Side-chain changes in an antibody Fv against a Streptomyces protein

The target was an endonuclease VII domain-containing protein from Streptomyces.

Target sequence, whose residues appear without a prefix: MHLYKITPEQYSQLLEAQGGVCAICGRPPEERKRLAVDHCHSTHVVRALLCTACNLTVGRYERYHEAVAAYLAAYGSGNPLLKP

Starting Fv, with heavy (H:) and light (L:) chains each numbered sequentially: VH: DVQLQESGPSLVKPSQTLSLTCSVTGDVKTVQAWSWIRKFPGNRLEYMGYVLYFGGTRYNPSLKSRISITRDTSKNQYYLDLNSVTTEDTATYYCANGMGSYWGQGTLVTVSA VL: DIVLTQSPATLSVTPGNSVSLSCRASQSVSDKFHWYQQKSHESPRLLIKYASTLNSGIPSRFRGRGRGTRFRLSINSVETEDFGMYFCQQNKDGLATFGGGTKLEIK

Computed backbone of the complex, before any changes:
């Protein structure tokens, strides 16, 4: 599956470069699990090894990043409706 | 091959912030996680924490309120700040890659009035 | 916290003989377990990663085995360059802890 788009040697090279942990959040894989091979869905380019949560986060960020940026900019100092 | 080099003061006064730099040279693309480890008198090793290429950090809980590990990937430099030091922070400080396969030579930091 | 207990604290050996060092974890670390050597005035050196995989450049006389809570490092036919400190390390949750070390010294 996705884990076999790169060779075992390439996987190990990425894992060692990342220190054995998720490239984004730094958490290790869960026991008896491997970090997922993240790739671009449209180009199939392999990016890095991620935990499940960060892999999903990247996918949602790719879809919604502009909306997220606008949301955070709008409410960075709190929601105006909740003024003290 | 990758080379790591610690730099910073060898003497720090109690209550000050200990600040160290790790400079990485060589095949730097093979290192995307950087750790700080210290060795106390008496040969006890303590893992302090790490920073990732993209900025994620994990810290030893015993140090969490005092430690900051940051990076400047454009300079291939990685930084340790340890606040409010006491004489018990006297140790040799090492930087290493995340897998621990490359280590700097270490720098002794003495905390003394 | 996961505590690593190394034994013995000191091991005296004549070069040419073989030795084995123990490390026990207070809870399972599966294979997230590594061995380091530190000679006097040198930095730690990674010997064995993931319990049994020899790190690049490490002589084959070093051998790691174990899983879970019990781990051993064997050195077959100790050479004079092998004397020094040996530390076990676990990093099951990403943050590492080290054992207290075993000093390997000439008999």
């Amino acid at each position: 599956m996705h884990l076999y788009k790169i060779t075992p040697e390439q996987y190990s090279q990425l894992l060692e470069a990342q220190g054995g942990v998720c490239a984004i959040c730094g958490r290790p894989p869960e026991e008896r699990k491997r970090l997922a091979v993240d790739h671009c869905h449209s180009t199939h380019v392999v990016r890095a090894l991620l935990c499940t949560a960060c892999n999903l986060t990247v996918g949602r960020y790719e879809r919604y990043h502009e909306a997220v940026a606008a949301y955070l900019a709008a409410y960075g100092s709190g929601n105006p409706l909740l003024k003290p | 091959d990758v080379q790591l080099q610690e730099s910073g003061p060898s003497l720090v006064k109690p209550s000050q912030t200990l600040s160290l730099t790790c400079s990485v040279t060589g095949d730097v693309k093979t290192v995307q996680a950087w750790s700080w480890i210290r060795k106390f008198p008496g040969n006890r090793l303590e893992y302090m924490g790490y920073v990732l290429y993209f900025g994620g950090t994990r810290y030893n809980p015993s140090l969490k309120s005092r430690i900051s590990i940051t990076r400047d990937t454009s300079k291939n430099q990685y930084y340790l700040d340890l606040n409010s030091v006491t004489t018990e922070d006297t140790a040799t400080y090492y930087c290493a890659n995340g897998m621990g396969s490359y280590w700097g030579q270490g720098t002794l930091v003495t905390v003394s009035a | 916290d996961i505590v690593l207990t190394q034994s013995p604290a000191t091991l005296s050996v004549t070069p040419g003989n073989s030795v084995s060092l123990s490390c026990r974890a207070s809870q399972s670390v599966s294979d997230k377990f590594h061995w380091y050597q530190q000679k006097s005035h040198e930095s730690p050196r990674l010997l064995i990663k993931y319990a049994s995989t020899l790190n690049s450049g490490i002589p084959s006389r070093f051998r790691g085995r174990g899983r879970g809570t019990r781990f051993r490092l064997s050195i077959n036919s100790v050479e004079t360059e092998d004397f020094g400190m040996y530390f076990c390390q676990q990093n099951k949750d990403g943050l590492a802890t080290f054992g207290g070390g075993t000093k390997l010294e000439i008999k």

Every structure and every shift in binding described here came from a computer prediction, and none was measured.

The first mutant combined H:Y50W/H:M99Y. H:Tyr50 in CDR-H2 had rested on Gly26 and hydrogen-bonded to its backbone, while H:Met99 in CDR-H3 had lain against Glu16 and Gly19. The prediction flagged the pair as probably binding more loosely than the starting design, which remained the running best. The model could not place the mutant reliably, so its contacts were unknown. Either larger side chain may have crowded the interface.

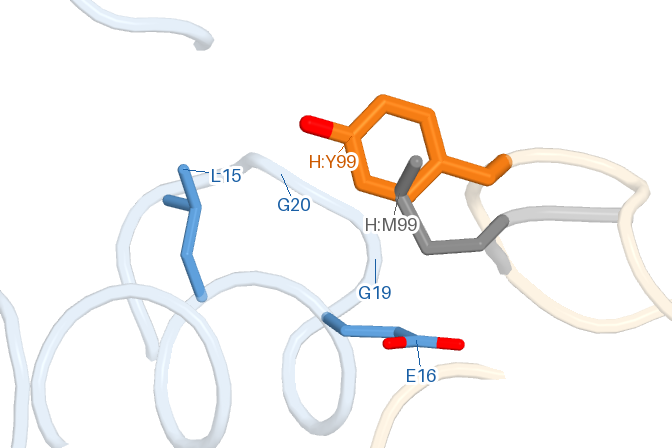
H:M99Y is shown near Leu15, Glu16, Gly19 and Gly20, with the old side chain gray, the new one orange and the target's residues blue. Only one of the repeated predictions is pictured each time, with dashes for its possible hydrogen bonds; the text follows the consensus of the predictions, so the two can differ.

L:K49Y replaced a framework lysine that had formed a salt bridge with Glu16 on the target's helix. Given this change, the model expected diminished binding, and the lysine stayed. No dependable structure emerged, but tyrosine carries no positive charge, so loss of the salt bridge was a likely cause.

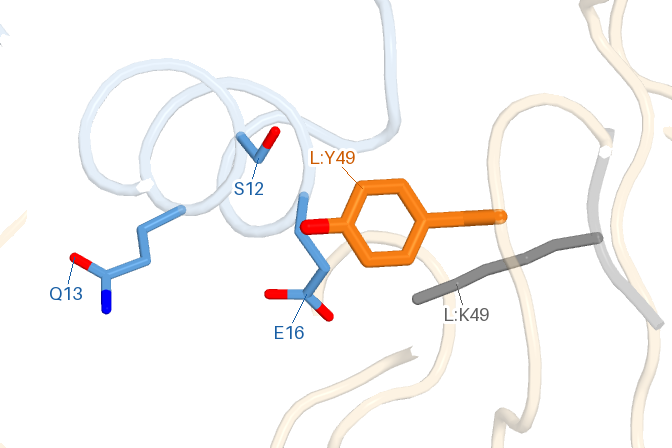
L:K49Y is shown with the target's Ser12, Gln13 and Glu16.

H:G56V added a side chain in CDR-H2, where glycine had only grazed Ile24. The modeled complex suggested tighter binding, and this mutant became the running best. H:Val56 settled against Cys25. Elsewhere, L:Lys32 came to rest on Pro29, and H:Leu52 eased away from Gly26. The small hydrophobic branch probably covered a patch of the target's loop that glycine had left open.

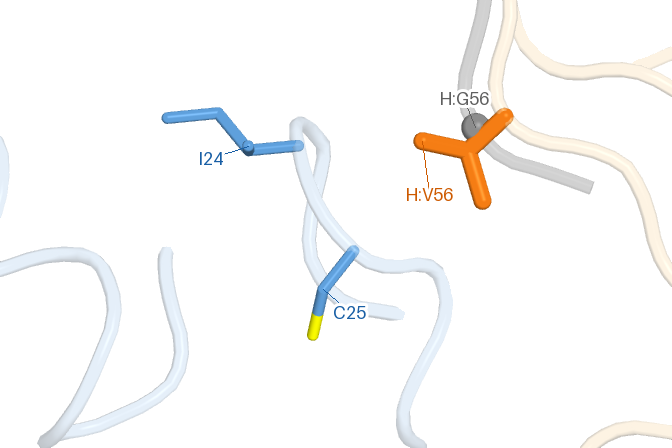
H:G56V is shown beside the target's Ile24 and Cys25.

Next came H:Q32Y/H:Y53K. H:Gln32 in CDR-H1 had shared a backbone-to-backbone hydrogen bond with Ala17, whereas H:Tyr53 in CDR-H2 had made no lasting contact. The pair was predicted to be probably looser than the running best and was dropped. H:Tyr32 kept the hydrogen bond and leaned on Ala17 and Gln18, while H:Lys53 found no steady partner. These contacts did not explain the decline.

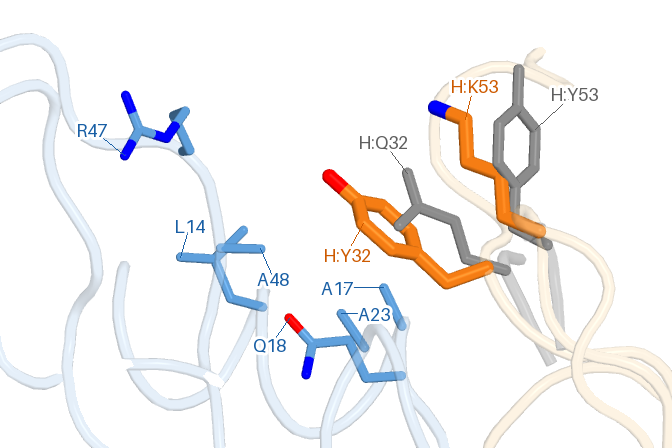
H:Q32Y/H:Y53K is shown with the target's Leu14, Ala17, Gln18, Ala23, Arg47 and Ala48.

H:Y50N/L:Y50R/L:K92R altered three loops. H:Tyr50 had bonded to the Gly26 backbone, L:Tyr50 in CDR-L2 had brushed Leu15 and Gly20, and L:Lys92 in CDR-L3 had just reached Pro28. The model expected essentially unaltered binding, so the running best stood. Neither H:Asn50 nor L:Arg50 held a steady contact, and L:Arg92 still only skimmed Pro28. However, H:Arg58 now lay against Gly26 and hydrogen-bonded to the backbones of Cys25 and Gly26, which may have offset the loss of the tyrosine's bond.

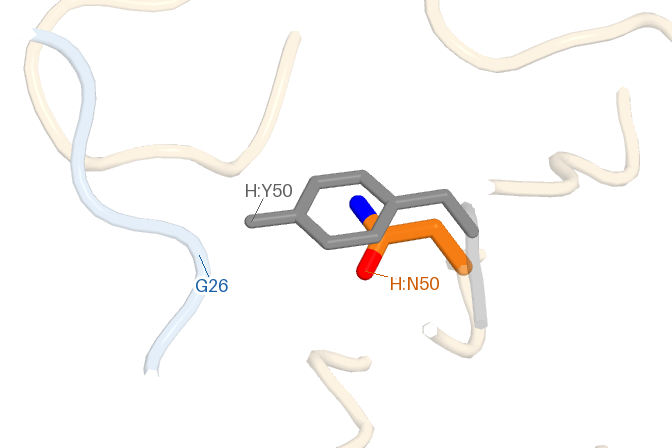
H:Y50N is shown next to the target's Gly26.

In H:T30S/L:K92E, both old residues had been marginal, with H:Thr30 in CDR-H1 grazing Ala17 and L:Lys92 grazing Pro28. The modeled complex suggested no real change in binding, and the pair was not kept. Serine and glutamate made the same faint contacts. Since both arginine and glutamate had been tolerated in place of L:Lys92, its charge seemed to matter little in this background.

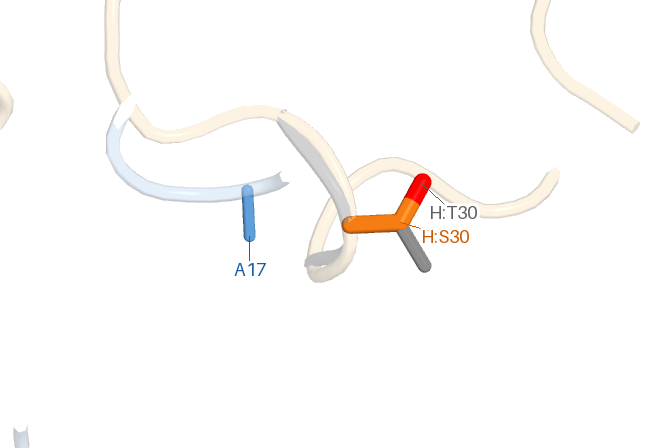
H:T30S is shown next to the target's Ala17.

The next mutant carried H:Q32K/H:G98K/L:Y50W. H:Gln32 had held its backbone bond to Ala17, H:Gly98 in CDR-H3 had scarcely met Gly19, and L:Tyr50 had brushed Leu15 and Gly20. The prediction marked it as probably tighter, and all three changes entered the running best. H:Lys32 kept the bond and also pressed against Ala17. H:Lys98 lay along Gly19 and Val21 and hydrogen-bonded to the Gly19 backbone, while L:Trp50 covered Leu15. L:Lys49 drew against Glu16, although L:Ser30 lost its packing with Glu31. The long lysine stems and the broad indole ring plausibly buried more surface where the helix meets the loop, but no one change could be credited.

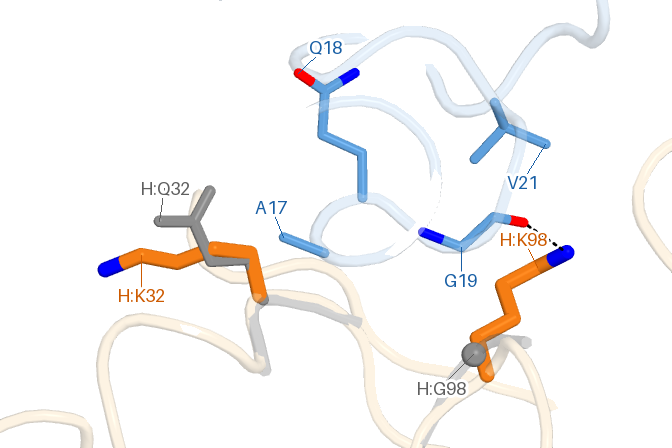
H:Q32K/H:G98K is shown with the target's Ala17, Gln18, Gly19 and Val21.

L:D93T removed a negative charge from CDR-L3, where the aspartate had lightly touched Pro28. Given this change, the model expected about the same binding, and the aspartate was retained. Threonine touched Pro28 just as lightly, suggesting that this position contributed little with either side chain.

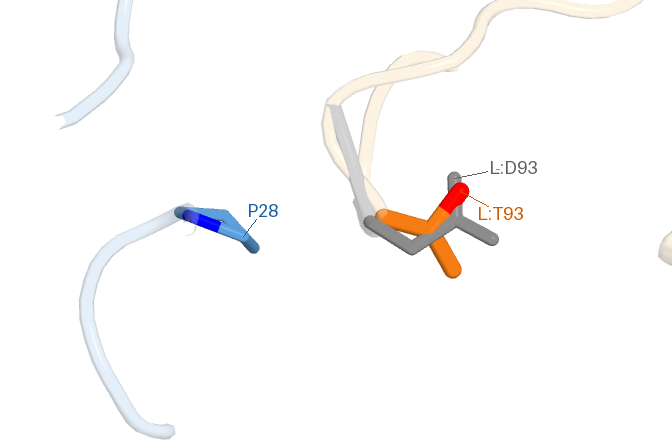
L:D93T is shown beside the target's Pro28.

H:T30D/H:L52A/L:K49D followed. H:Thr30 had grazed Ala17, H:Leu52 in CDR-H2 had skimmed Gln18 and the stretch from Val21 to Gly26, and L:Lys49 had lain against Glu16 in a salt bridge. The modeled complex suggested much looser binding, and the mutant was discarded. H:Asp30 still grazed Ala17, H:Ala52 reached less of the loop, and L:Asp49 had no stable contact. The Fv also shifted, losing the packing of H:Lys32 with Ala17 and of H:Met99 with Glu16, along with the bond from H:Lys98 to Gly19. Reversing the charge opposite Glu16 was a likely contributor, consistent with L:K49Y, though the other changes may have added to the loss.

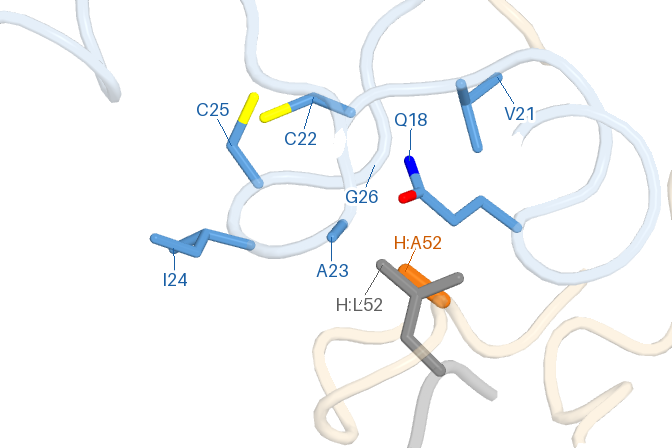
H:L52A is shown with the target's Gln18 and Val21 through Gly26.

H:R58N shortened a CDR-H2 residue that had made glancing contact with Cys25, Gly26 and Arg27. Predicted binding was probably indistinguishable from that of the running best, which kept its arginine. H:Asn58 made no persistent contact, so the arginine appeared dispensable here. Any benefit from its reach may have been balanced by repulsion from Arg27.

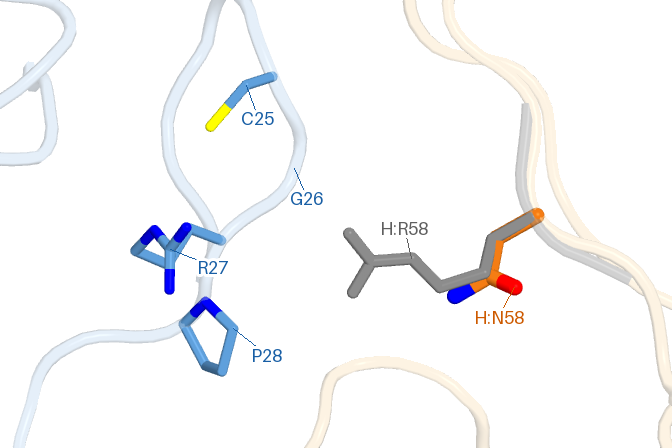
H:R58N is shown with the target's Cys25, Gly26, Arg27 and Pro28.

H:L52I/L:K32R changed the leucine that had skimmed Gln18 and Val21 through Gly26, together with a CDR-L1 lysine that had rested on Pro29. The model expected improved binding, and the pair became part of the running best. H:Ile52 fitted against Ile24 and Gly26. L:Arg32 stayed on Pro29 and hydrogen-bonded to the backbones of Pro29 and Glu30, while H:Lys98 lost its bond to Gly19. Isoleucine branches closer to the backbone than leucine, and arginine can donate hydrogen bonds across a wider span than lysine, so either could have suited this loop better.

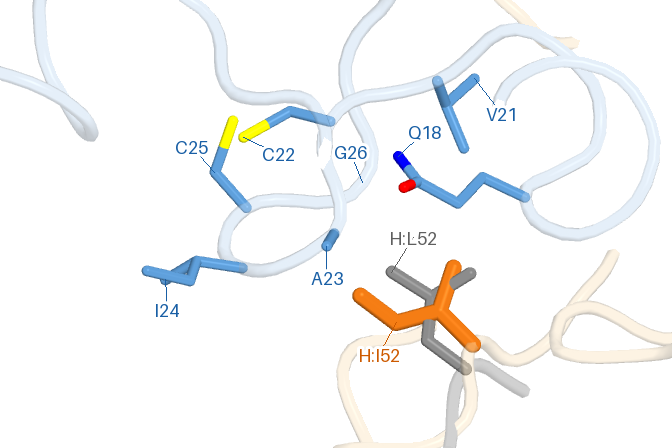
H:L52I is shown with the target's Gln18 and Val21 through Gly26.

H:A33S/L:G94S introduced two hydroxyl groups. H:Ala33 in CDR-H1 had sat at the edge of Ala17, Gln18 and Gly19, and L:Gly94 in CDR-L3 had brushed Val21 and Pro28. The modeled complex suggested loosened binding, so neither change was kept. H:Ser33 bonded to the Gln18 backbone and H:Arg58 to that of Cys25, but L:Ser94 brushed only Pro28, and L:Lys49 no longer packed against Glu16. The new hydrogen bonds may not have repaid the cost of stripping water from polar groups.

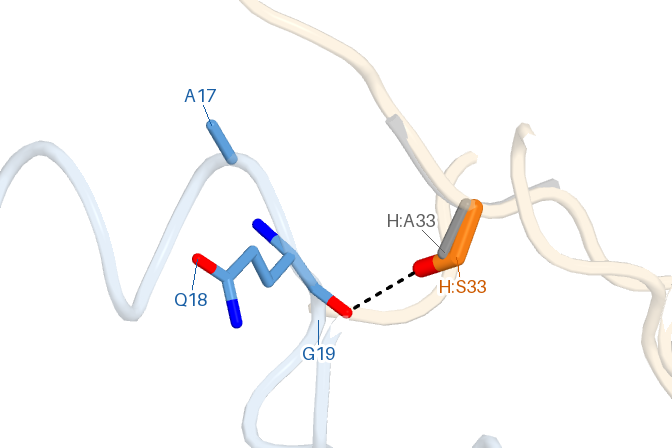
H:A33S is shown with the target's Ala17, Gln18 and Gly19.

H:K32Q/H:I52L/L:R32Y restored two starting residues and added a tyrosine. H:Lys32 had engaged Ala17, H:Ile52 had fitted against Ile24 and Gly26, and L:Arg32 had bonded to Pro29 and Glu30. The prediction flagged the mutant as probably looser, leaving the running best in place. H:Gln32 kept only its backbone bond, H:Leu52 returned to glancing contacts, and L:Tyr32 held Pro29 but missed Glu30. H:Tyr50 also lost its bond to Gly26. Together these losses apparently outweighed a restored bond from H:Lys98 to Gly19 and the separation of H:Arg58 from the like-charged Arg27.

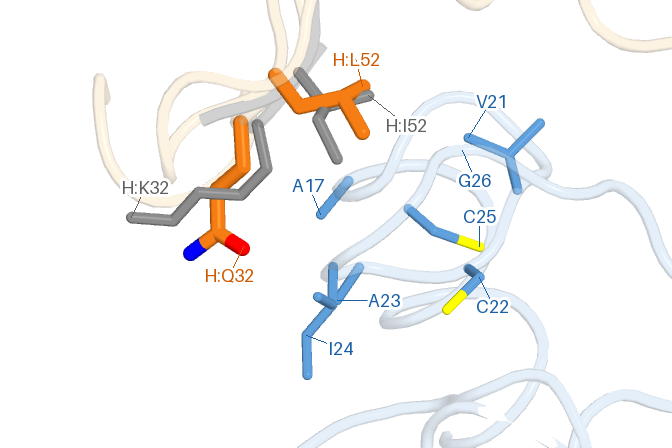
H:K32Q/H:I52L is shown with the target's Ala17 and Val21 through Gly26.

H:Y50H/H:V56I lay within CDR-H2, where the tyrosine had bonded to the Gly26 backbone and the valine had rested on Cys25. Given this pair, the model expected diminished binding, and it was set aside. H:Ile56 still met Cys25, but H:His50 had no steady partner. L:Arg32 lost its bond to Glu30, while H:Lys98 regained its bond to Gly19. Histidine was probably too short to replace tyrosine, and H:Arg58 did not compensate as it seemed to alongside H:Asn50. A cost from the bulkier isoleucine could not be excluded.

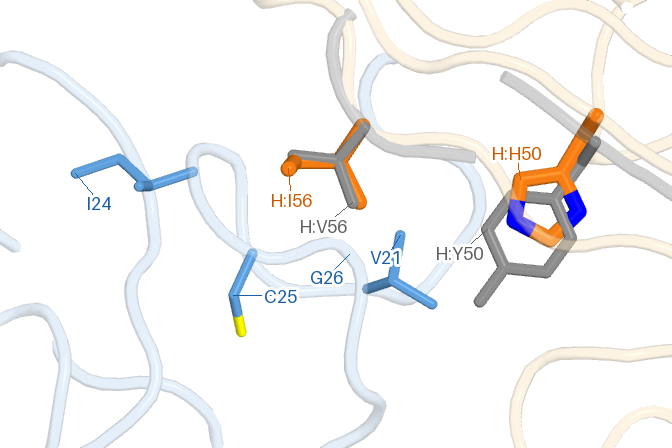
H:Y50H/H:V56I is shown with the target's Val21, Ile24, Cys25 and Gly26.

H:K98Y/L:S30H replaced the lysine lying along Gly19 and Val21 and a CDR-L1 serine that had just reached Glu31. The modeled complex suggested far looser binding, and the running best was retained. The mutant had no trustworthy placement, so contacts offered no explanation. A rigid ring may have fitted poorly at a site that had accepted both glycine and flexible lysine, although the histidine could also have contributed.

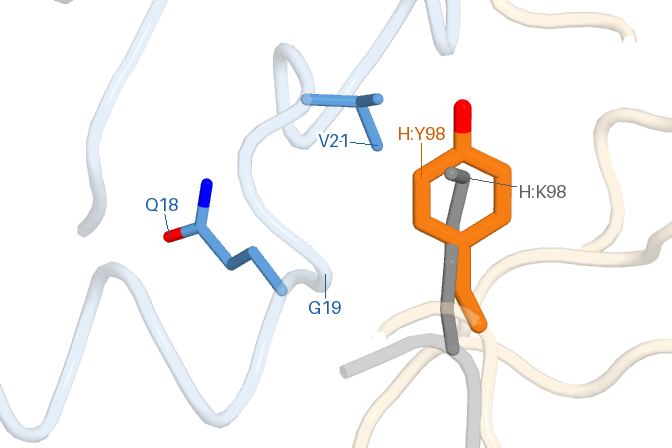
H:K98Y is shown with the target's Gln18, Gly19 and Val21.

H:I52V trimmed one carbon from the side chain fitted against Ile24 and Gly26. Binding was predicted to be probably indistinguishable from that of the running best, so isoleucine stayed. H:Val52 only skimmed the loop, H:Tyr50 settled onto Gly26, and H:Lys98 lost its packing with Val21. The close fit of isoleucine therefore seemed unnecessary. Either the branching it shares with valine was enough, or L:Arg32 had supplied much of the earlier predicted gain.

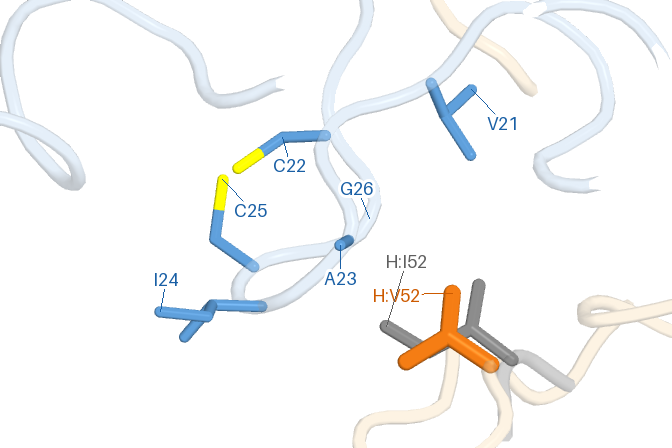
H:I52V is shown with the target's Val21 through Gly26.

The best design overall carried H:Q32K/H:L52I/H:G56V/H:G98K/L:K32R/L:Y50W. It had a confidently modeled interface and was predicted to bind far better than the starting Fv.

Final sequence: VH: DVQLQESGPSLVKPSQTLSLTCSVTGDVKTVKAWSWIRKFPGNRLEYMGYVIYFGVTRYNPSLKSRISITRDTSKNQYYLDLNSVTTEDTATYYCANKMGSYWGQGTLVTVSA VL: DIVLTQSPATLSVTPGNSVSLSCRASQSVSDRFHWYQQKSHESPRLLIKWASTLNSGIPSRFRGRGRGTRFRLSINSVETEDFGMYFCQQNKDGLATFGGGTKLEIK

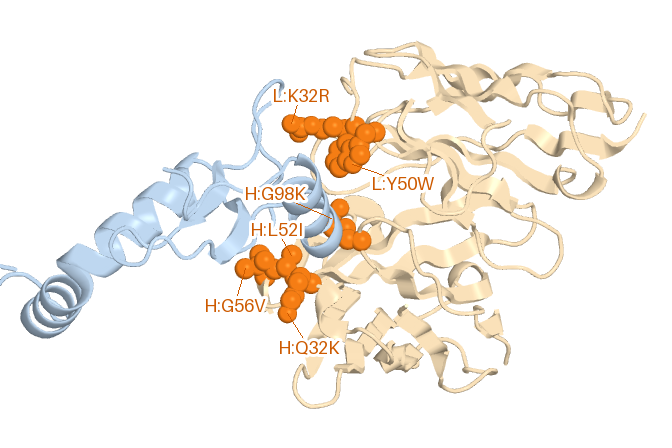
The whole final complex is shown with the target pale blue, the binder pale orange and the side chains that differ from the start as orange spheres.

Along the target's helix, the predictions favored a positive charge facing Glu16, supplied by L:Lys49, a broad aromatic ring on Leu15, supplied by L:Trp50, and a long side chain against Ala17, supplied by H:Lys32. Where the helix gave way to the loop, they favored the flexible H:Lys98 and H:Met99 over Glu16, Gly19 and Val21.

Along the loop, they favored compact, beta-branched hydrophobic residues, with H:Val56 on Cys25 and H:Ile52, or valine in its place, near Ile24 and Gly26. They also favored hydrogen-bond donors that reached the backbone, H:Tyr50 for Gly26 and L:Arg32 for Pro29 and Glu30. Only L:Lys49 and H:Val56 had their predicted benefit isolated by single changes. H:Arg58, L:Lys92 and L:Asp93 tolerated replacement when tested, although the final model placed H:Arg58 against Arg27 and L:Lys92 in a salt bridge with Glu31.

The predictions argued against removing or reversing the charge of L:Lys49. Less certainly, because the changes came in groups, they disfavored aromatic rings in place of H:Lys98 or H:Met99, tryptophan or histidine in place of H:Tyr50, and serines in place of H:Ala33 and L:Gly94.